The target is the DNA-binding protein H-NS-like C-terminal domain-containing protein from Thiomonas.

Target sequence (residues unprefixed): MSSYVDLMKQIADLQAQADAMAREEKAAAVLRVKDIMREYGLTLSDLGGMSHASSSRKGVAVPPKYRHPASGALWSGRGQKPRWLREEIAQGRTADEFLIDRVS

Starting antibody Fv (heavy chain H:, light chain L:, each numbered sequentially): VH: EVQLVESGGDLVKPGGSLKLSCAASRFTFSIYIMSWVRQTPDKRLEWVATIDQDGDDQYYPDSVKGRFTISRDNAKNTLYLQMSSLRSEDTAMYYCARLEGGALQYWGQGTSVTVSS VL: DVVMTQTPLSLPVSLGDQASISCRSSQSLLHSSGYNYLHWYLQKPGQSPKVLMYKASNRASGVSDRFSGSGSGTDFTLKISRVEAEDLGVYFCSQSLKLPRTFGAGTKLELK

All structures and binding effects here come from computation, not experiment.

## Trial 1

The starting design has no reliable pose, so its contacts are unknown. Would you estimate that L:S33D in CDR-L1 and L:L99G in CDR-L3 together strengthen, weaken or preserve binding?

They preserve it, by this estimate. The variant cannot be placed reliably either, and the start remains the running best.

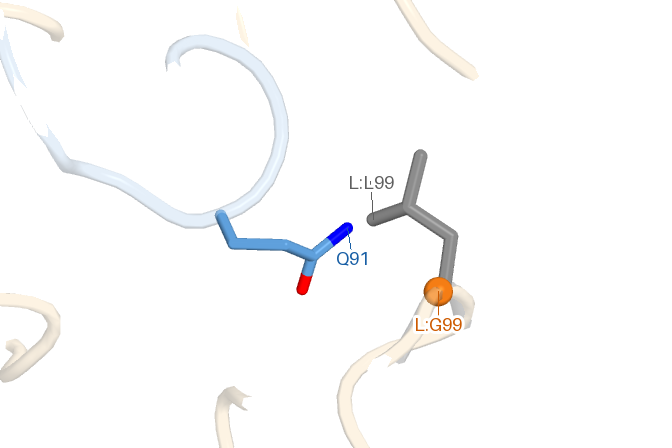
L:L99G is shown near Q91, with the old side chain gray, the new one orange and target residues blue. Here and below, any dashes link polar atoms that lie close in one sampled model; the text follows the consensus of the predictions, so the two can differ.

## Trial 2

H:D52L in CDR-H2 and L:K55S in CDR-L2 each remove a charge with no known partner. Is this variant worth synthesizing if you want one predicted to bind more tightly?

No, it is predicted to bind worse. Without a dependable pose, contacts cannot explain why.

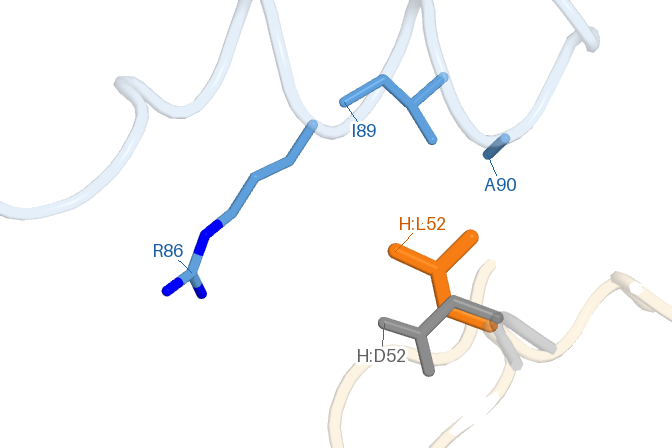
H:D52L is shown with target R86, I89 and A90.

## Trial 3

Again there are no known contacts to consult. With H:Y59W in CDR-H2 and L:R101Q in CDR-L3, is the antibody expected to hold on as well as before?

Yes, about as well, in the prediction. A pose emerges in which H:W59 rests against target R86, I89 and A90, while L:Q101 finds no lasting partner. Neither mutation is kept.

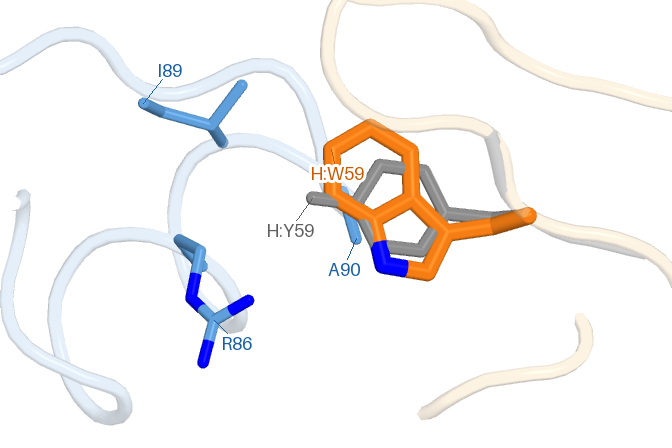
H:Y59W appears beside target R86, I89 and A90.

## Trial 4

H:I33F adds an aromatic ring to CDR-H1 of the still unplaced starting design, and H:G102S adds a hydroxyl to CDR-H3. Does the modelled binder become less sticky?

No, it is predicted to become stickier, and this is the new running best. H:F33 lies against target I89, T94 and A95. H:S102 touches R93 and hydrogen-bonds to T94 and E97. Nonpolar packing and polar anchoring may both help, but their shares cannot be separated.

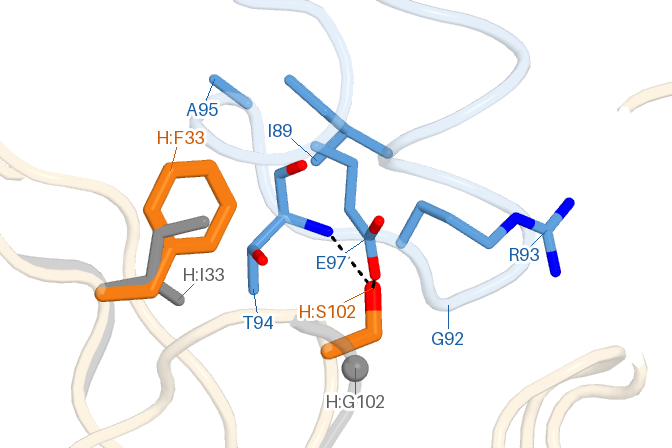
H:G102S and H:I33F are shown with target I89, G92 through A95, and E97.

## Trial 5

H:T28 in CDR-H1 grazes target E24, while L:H31 in CDR-L1 hydrogen-bonds to E88 and touches R93. Are H:T28Y and L:H31Y expected to increase affinity?

No, a decrease is expected. H:Y28 only brushes E25, and L:Y31 keeps the E88 bond but trades R93 for F98. The pose shifts, separating H:S102 from R93 and costing L:K55 its packing against E97. The larger ring at L:31 may fit poorly.

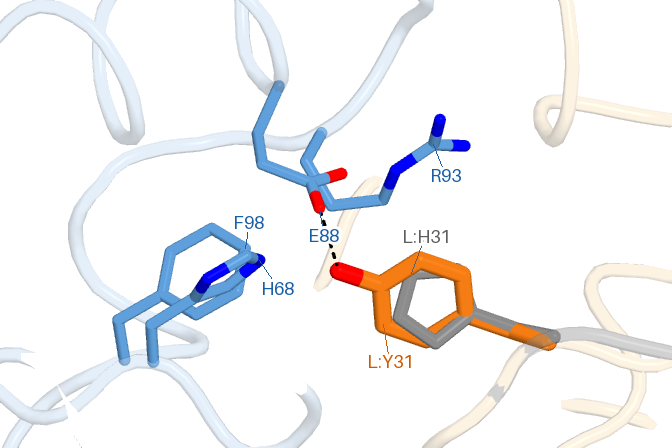
L:H31Y is drawn with target H68, E88, R93 and F98.

## Trial 6

In CDR-H3, the backbone of H:G101 bonds to target D96, and H:S102 bonds to T94 and E97. What is your prediction for H:G101E with H:S102G: stronger, weaker or unchanged binding?

Weaker, by this estimate, and the pose becomes uncertain. Losing the serine hydroxyl could be responsible, as could placing a negative charge near D96 and E97.

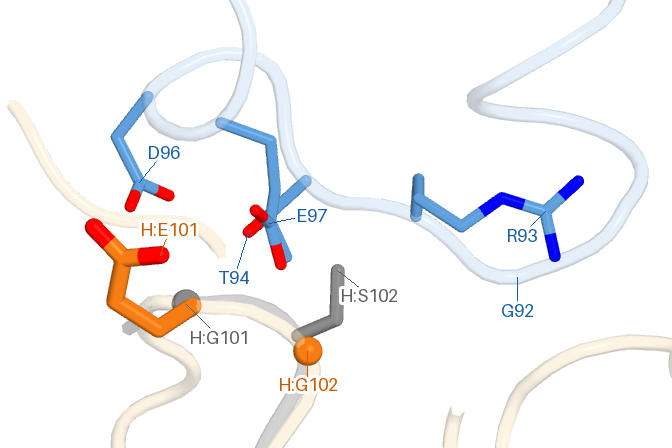
H:G101E and H:S102G appear with target G92, R93, T94, D96 and E97.

## Trial 7

H:E100 in CDR-H3 skims target T94 and D96. L:L99 lies against A90, Q91 and G92, bonding backbone to backbone with Q91. Is H:E100S with L:L99T worth making for a tighter predicted grip?

Yes, the prediction says so, and it becomes the running best. H:S100 still only skims the target. L:T99 keeps the Q91 bond and adds another, though L:K98 loses its own as the pose shifts. The gain may reflect a better fit at Q91, less negative charge near D96, or both.

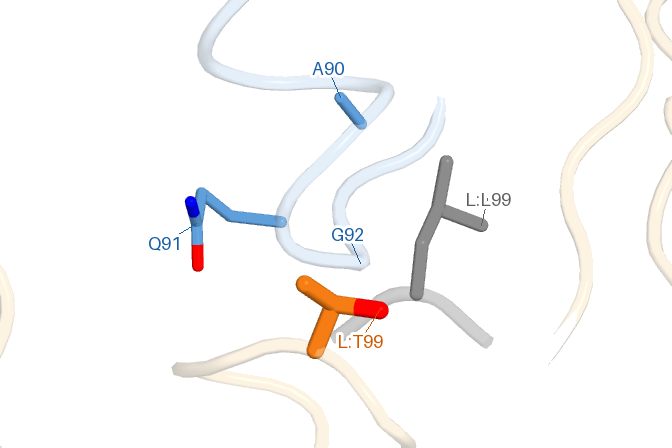
L:L99T is shown beside target A90, Q91 and G92.

## Trial 8

H:S102 bonds to target T94 and E97, and the backbone of L:S96 in CDR-L3 bonds to R93. With H:S102G and L:S96D, does the modelled antibody hold on as well?

No, its predicted hold is far weaker, with no trustworthy pose. Both variants that remove H:S102 lose their pose, suggesting that it is an anchor, although each carries a second mutation.

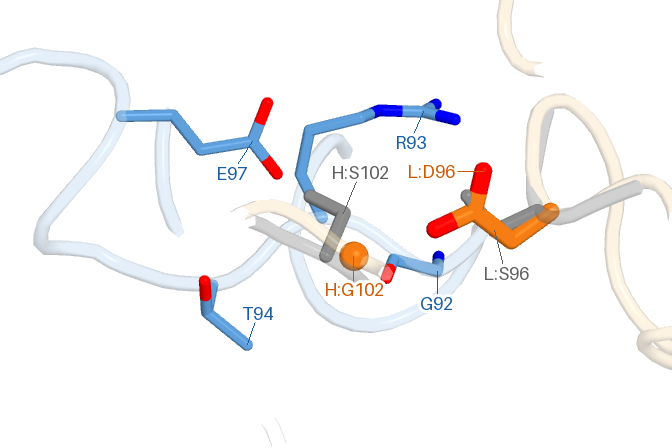
H:S102G and L:S96D are drawn with target G92, R93, T94 and E97.

## Trial 9

H:G101 bonds through its backbone to target D96, while H:Q105, also in CDR-H3, has no stable contact. Are H:G101N and H:Q105M predicted to make the binder less sticky?

No, it is modelled as about equally sticky, and neither is kept. H:N101 adds a backbone bond to T94, and H:M105 stays unengaged. In the shifted pose, gains at G92 and R93 may offset contacts lost at E97.

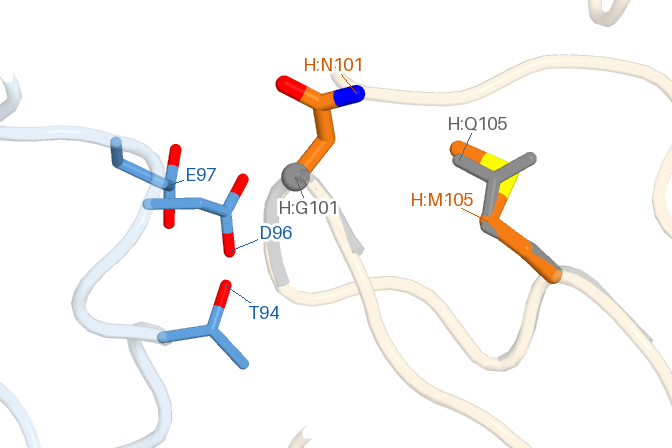
H:G101N and H:Q105M appear with target T94, D96 and E97.

## Trial 10

H:D57 in CDR-H2 forms a salt bridge with target K81, and L:K98 in CDR-L3 brushes Q91 and R93. Is H:D57W with L:K98V expected to raise affinity?

No, a drop is expected. H:W57 leans against R86, and L:V98 remains marginal. The new packing probably fails to repay the lost charge pair.

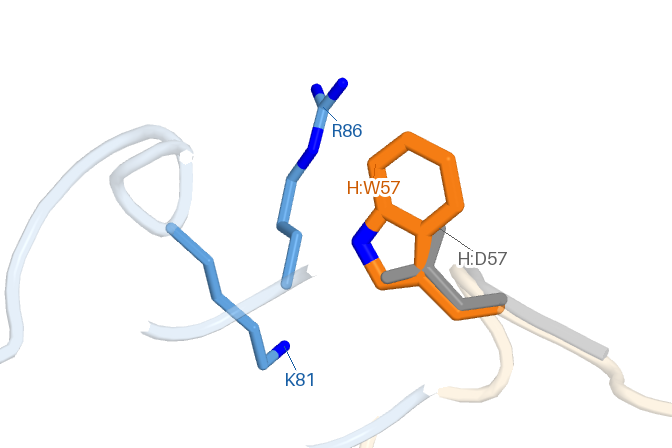
H:D57W is shown with target K81 and R86.

## Trial 11

H:D57 pairs with target K81, and L:R101 hydrogen-bonds to the backbone of G92. Would you estimate that H:D57E with L:R101H strengthens, weakens or preserves binding?

It weakens binding, by this estimate. The longer H:E57 pairs with R86 instead, while L:H101 touches G92 but bonds to the Q91 backbone. Both change partners, suggesting that side-chain reach matters as well as charge.

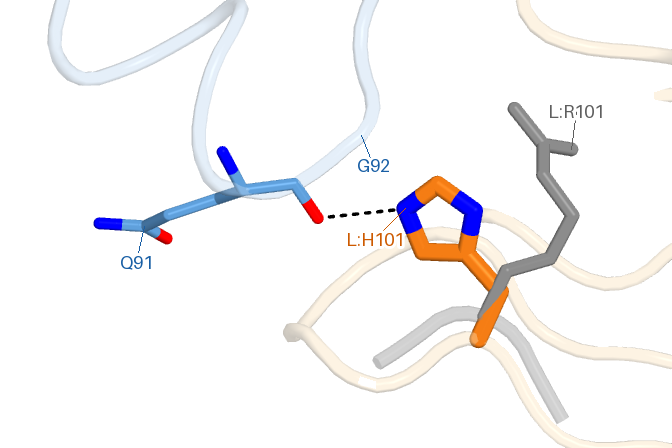
L:R101H appears beside target Q91 and G92.

## Trial 12

L:S32 in CDR-L1 lightly touches target H68, P69 and A70, and the L:S96 backbone bonds to R93. Judged by predicted binding strength, is L:S32G with L:S96Y worth synthesizing?

No, it is expected to bind less well. L:G32 grazes only A70, while L:Y96 keeps its bond and adds packing against R93. The pose moves: H:S100 gains a bond to D96, but two bonds to E97 and packing at E88 disappear. The bulky tyrosine may push its neighbours out of place.

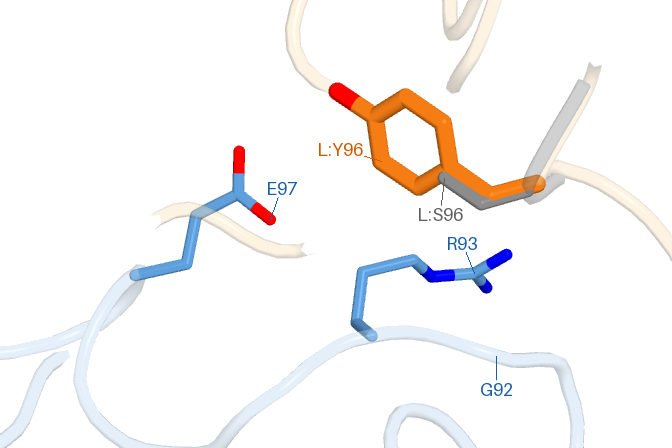
L:S96Y is drawn with target G92, R93 and E97.

## Trial 13

H:F33 covers target I89, T94 and A95, and L:T99 bonds twice to Q91. With H:F33T and L:T99N, is the computed hold as good as before?

No, it is predicted to be weaker. L:N99 keeps both bonds and adds one to A90, and L:K98 regains its Q91 bond, but H:T33 reaches only T94. Losing the ring's packing seems to outweigh the extra hydrogen bonds.

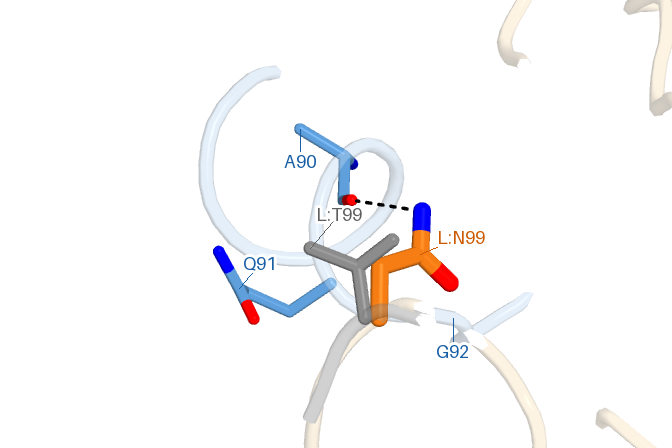
L:T99N is shown with target A90, Q91 and G92.

## Trial 14

L:S33 rests against target P69, and L:T99 against Q91. Are the larger side chains of L:S33I and L:T99Y expected to leave the binder less sticky?

Yes, far less sticky, as modelled. L:I33 still meets P69, while L:Y99 spreads across A90 to G92 with one bond fewer to Q91. The pose shifts, breaking the bridge from H:D57 to K81 and loosening H:S102. Crowding at L:99 is a plausible cause.

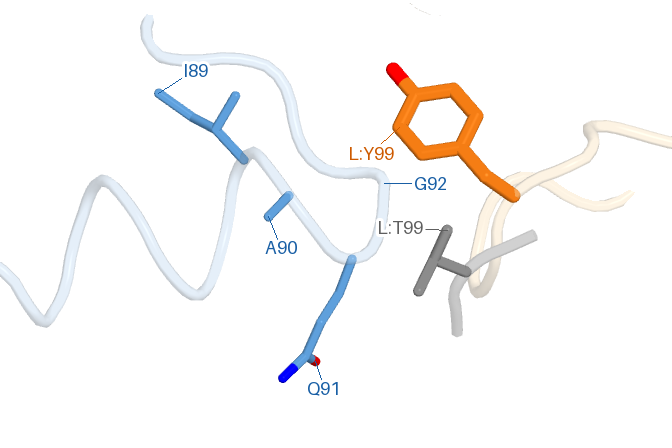
L:T99Y appears with target I89 through G92.

## Trial 15

In CDR-L3, the backbones of L:L97 and L:T99 bond to target R93 and Q91, respectively. Is L:L97Q with L:T99L expected to increase affinity?

No, a large decrease is expected. L:Q97 adds a bond to R93. L:L99 packs more broadly but drops a Q91 bond, while L:K98 regains one. This fits a preference for threonine at L:99, but the contacts do not explain so large a loss.

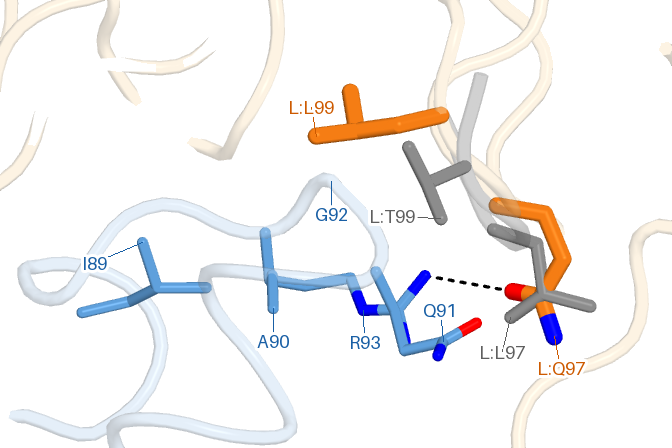
L:T99L and L:L97Q are drawn with target I89 through R93.

## Trial 16

H:I31 in CDR-H1 has no persistent contact, and the H:G101 backbone bonds to target D96. By your estimate, do H:I31K and H:G101N strengthen, weaken or preserve binding?

They strengthen it, by this estimate, giving a new running best. H:K31 stays unengaged, while H:N101 keeps the D96 bond and adds one to target R102. That bond may help, since it is absent in trial 9, where the same asparagine comes with no gain. An indirect effect of H:K31 is also possible.

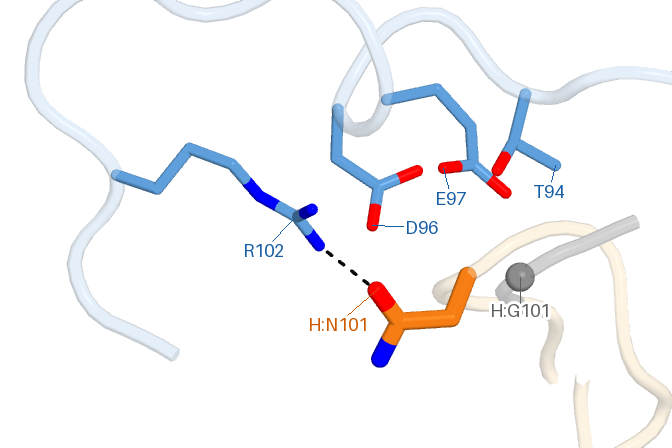
H:G101N is shown with target T94, D96, E97 and R102.

## What the target wants

The best design overall comes from trial 16 and is predicted to bind far better than the start. It carries H:I31K, H:I33F, H:E100S, H:G101N, H:G102S and L:L99T.

Final sequence: VH: EVQLVESGGDLVKPGGSLKLSCAASRFTFSKYFMSWVRQTPDKRLEWVATIDQDGDDQYYPDSVKGRFTISRDNAKNTLYLQMSSLRSEDTAMYYCARLSNSALQYWGQGTSVTVSS VL: DVVMTQTPLSLPVSLGDQASISCRSSQSLLHSSGYNYLHWYLQKPGQSPKVLMYKASNRASGVSDRFSGSGSGTDFTLKISRVEAEDLGVYFCSQSLKTPRTFGAGTKLELK

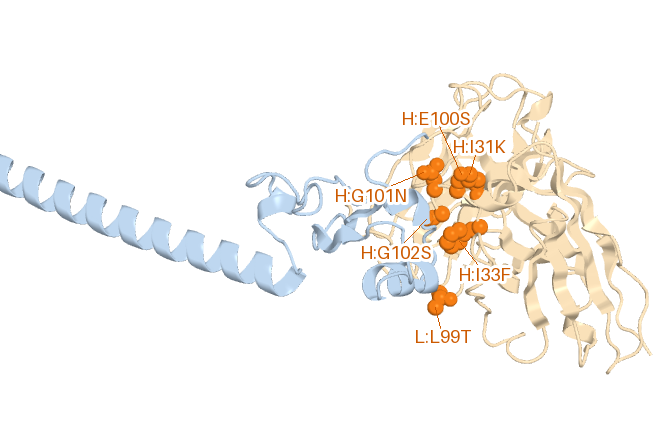
The whole complex shows the target in pale blue, the binder in pale orange and the mutated side chains as orange spheres.

The predictions favor a binder that grips target E88 through E97. On the heavy chain, that means an aromatic ring at H:33 against I89, T94 and A95, with H:Y59 beside I89 and A90. CDR-H3 does best with small, neutral, polar residues: serine at H:100, asparagine at H:101 reaching target R102, and especially serine at H:102 bonding to T94 and E97. Aspartates at H:52 and H:57 pair with K81.

On the light chain, the predictions favor threonine at L:99, backbone bonds from CDR-L3 to Q91 and R93, and the long L:R101 reaching G92. L:H31 supplies a polar partner for E88, as L:Y37 and L:K55 do for E97.

Because the mutations come in pairs, the cautions are inferences. The predictions disfavor removing the H:102 hydroxyl, shrinking H:33, disturbing the K81 salt bridges, placing acids near D96 and E97, and putting tyrosine at L:31, L:96 or L:99. An added contact counts for little if it displaces those already holding the interface together.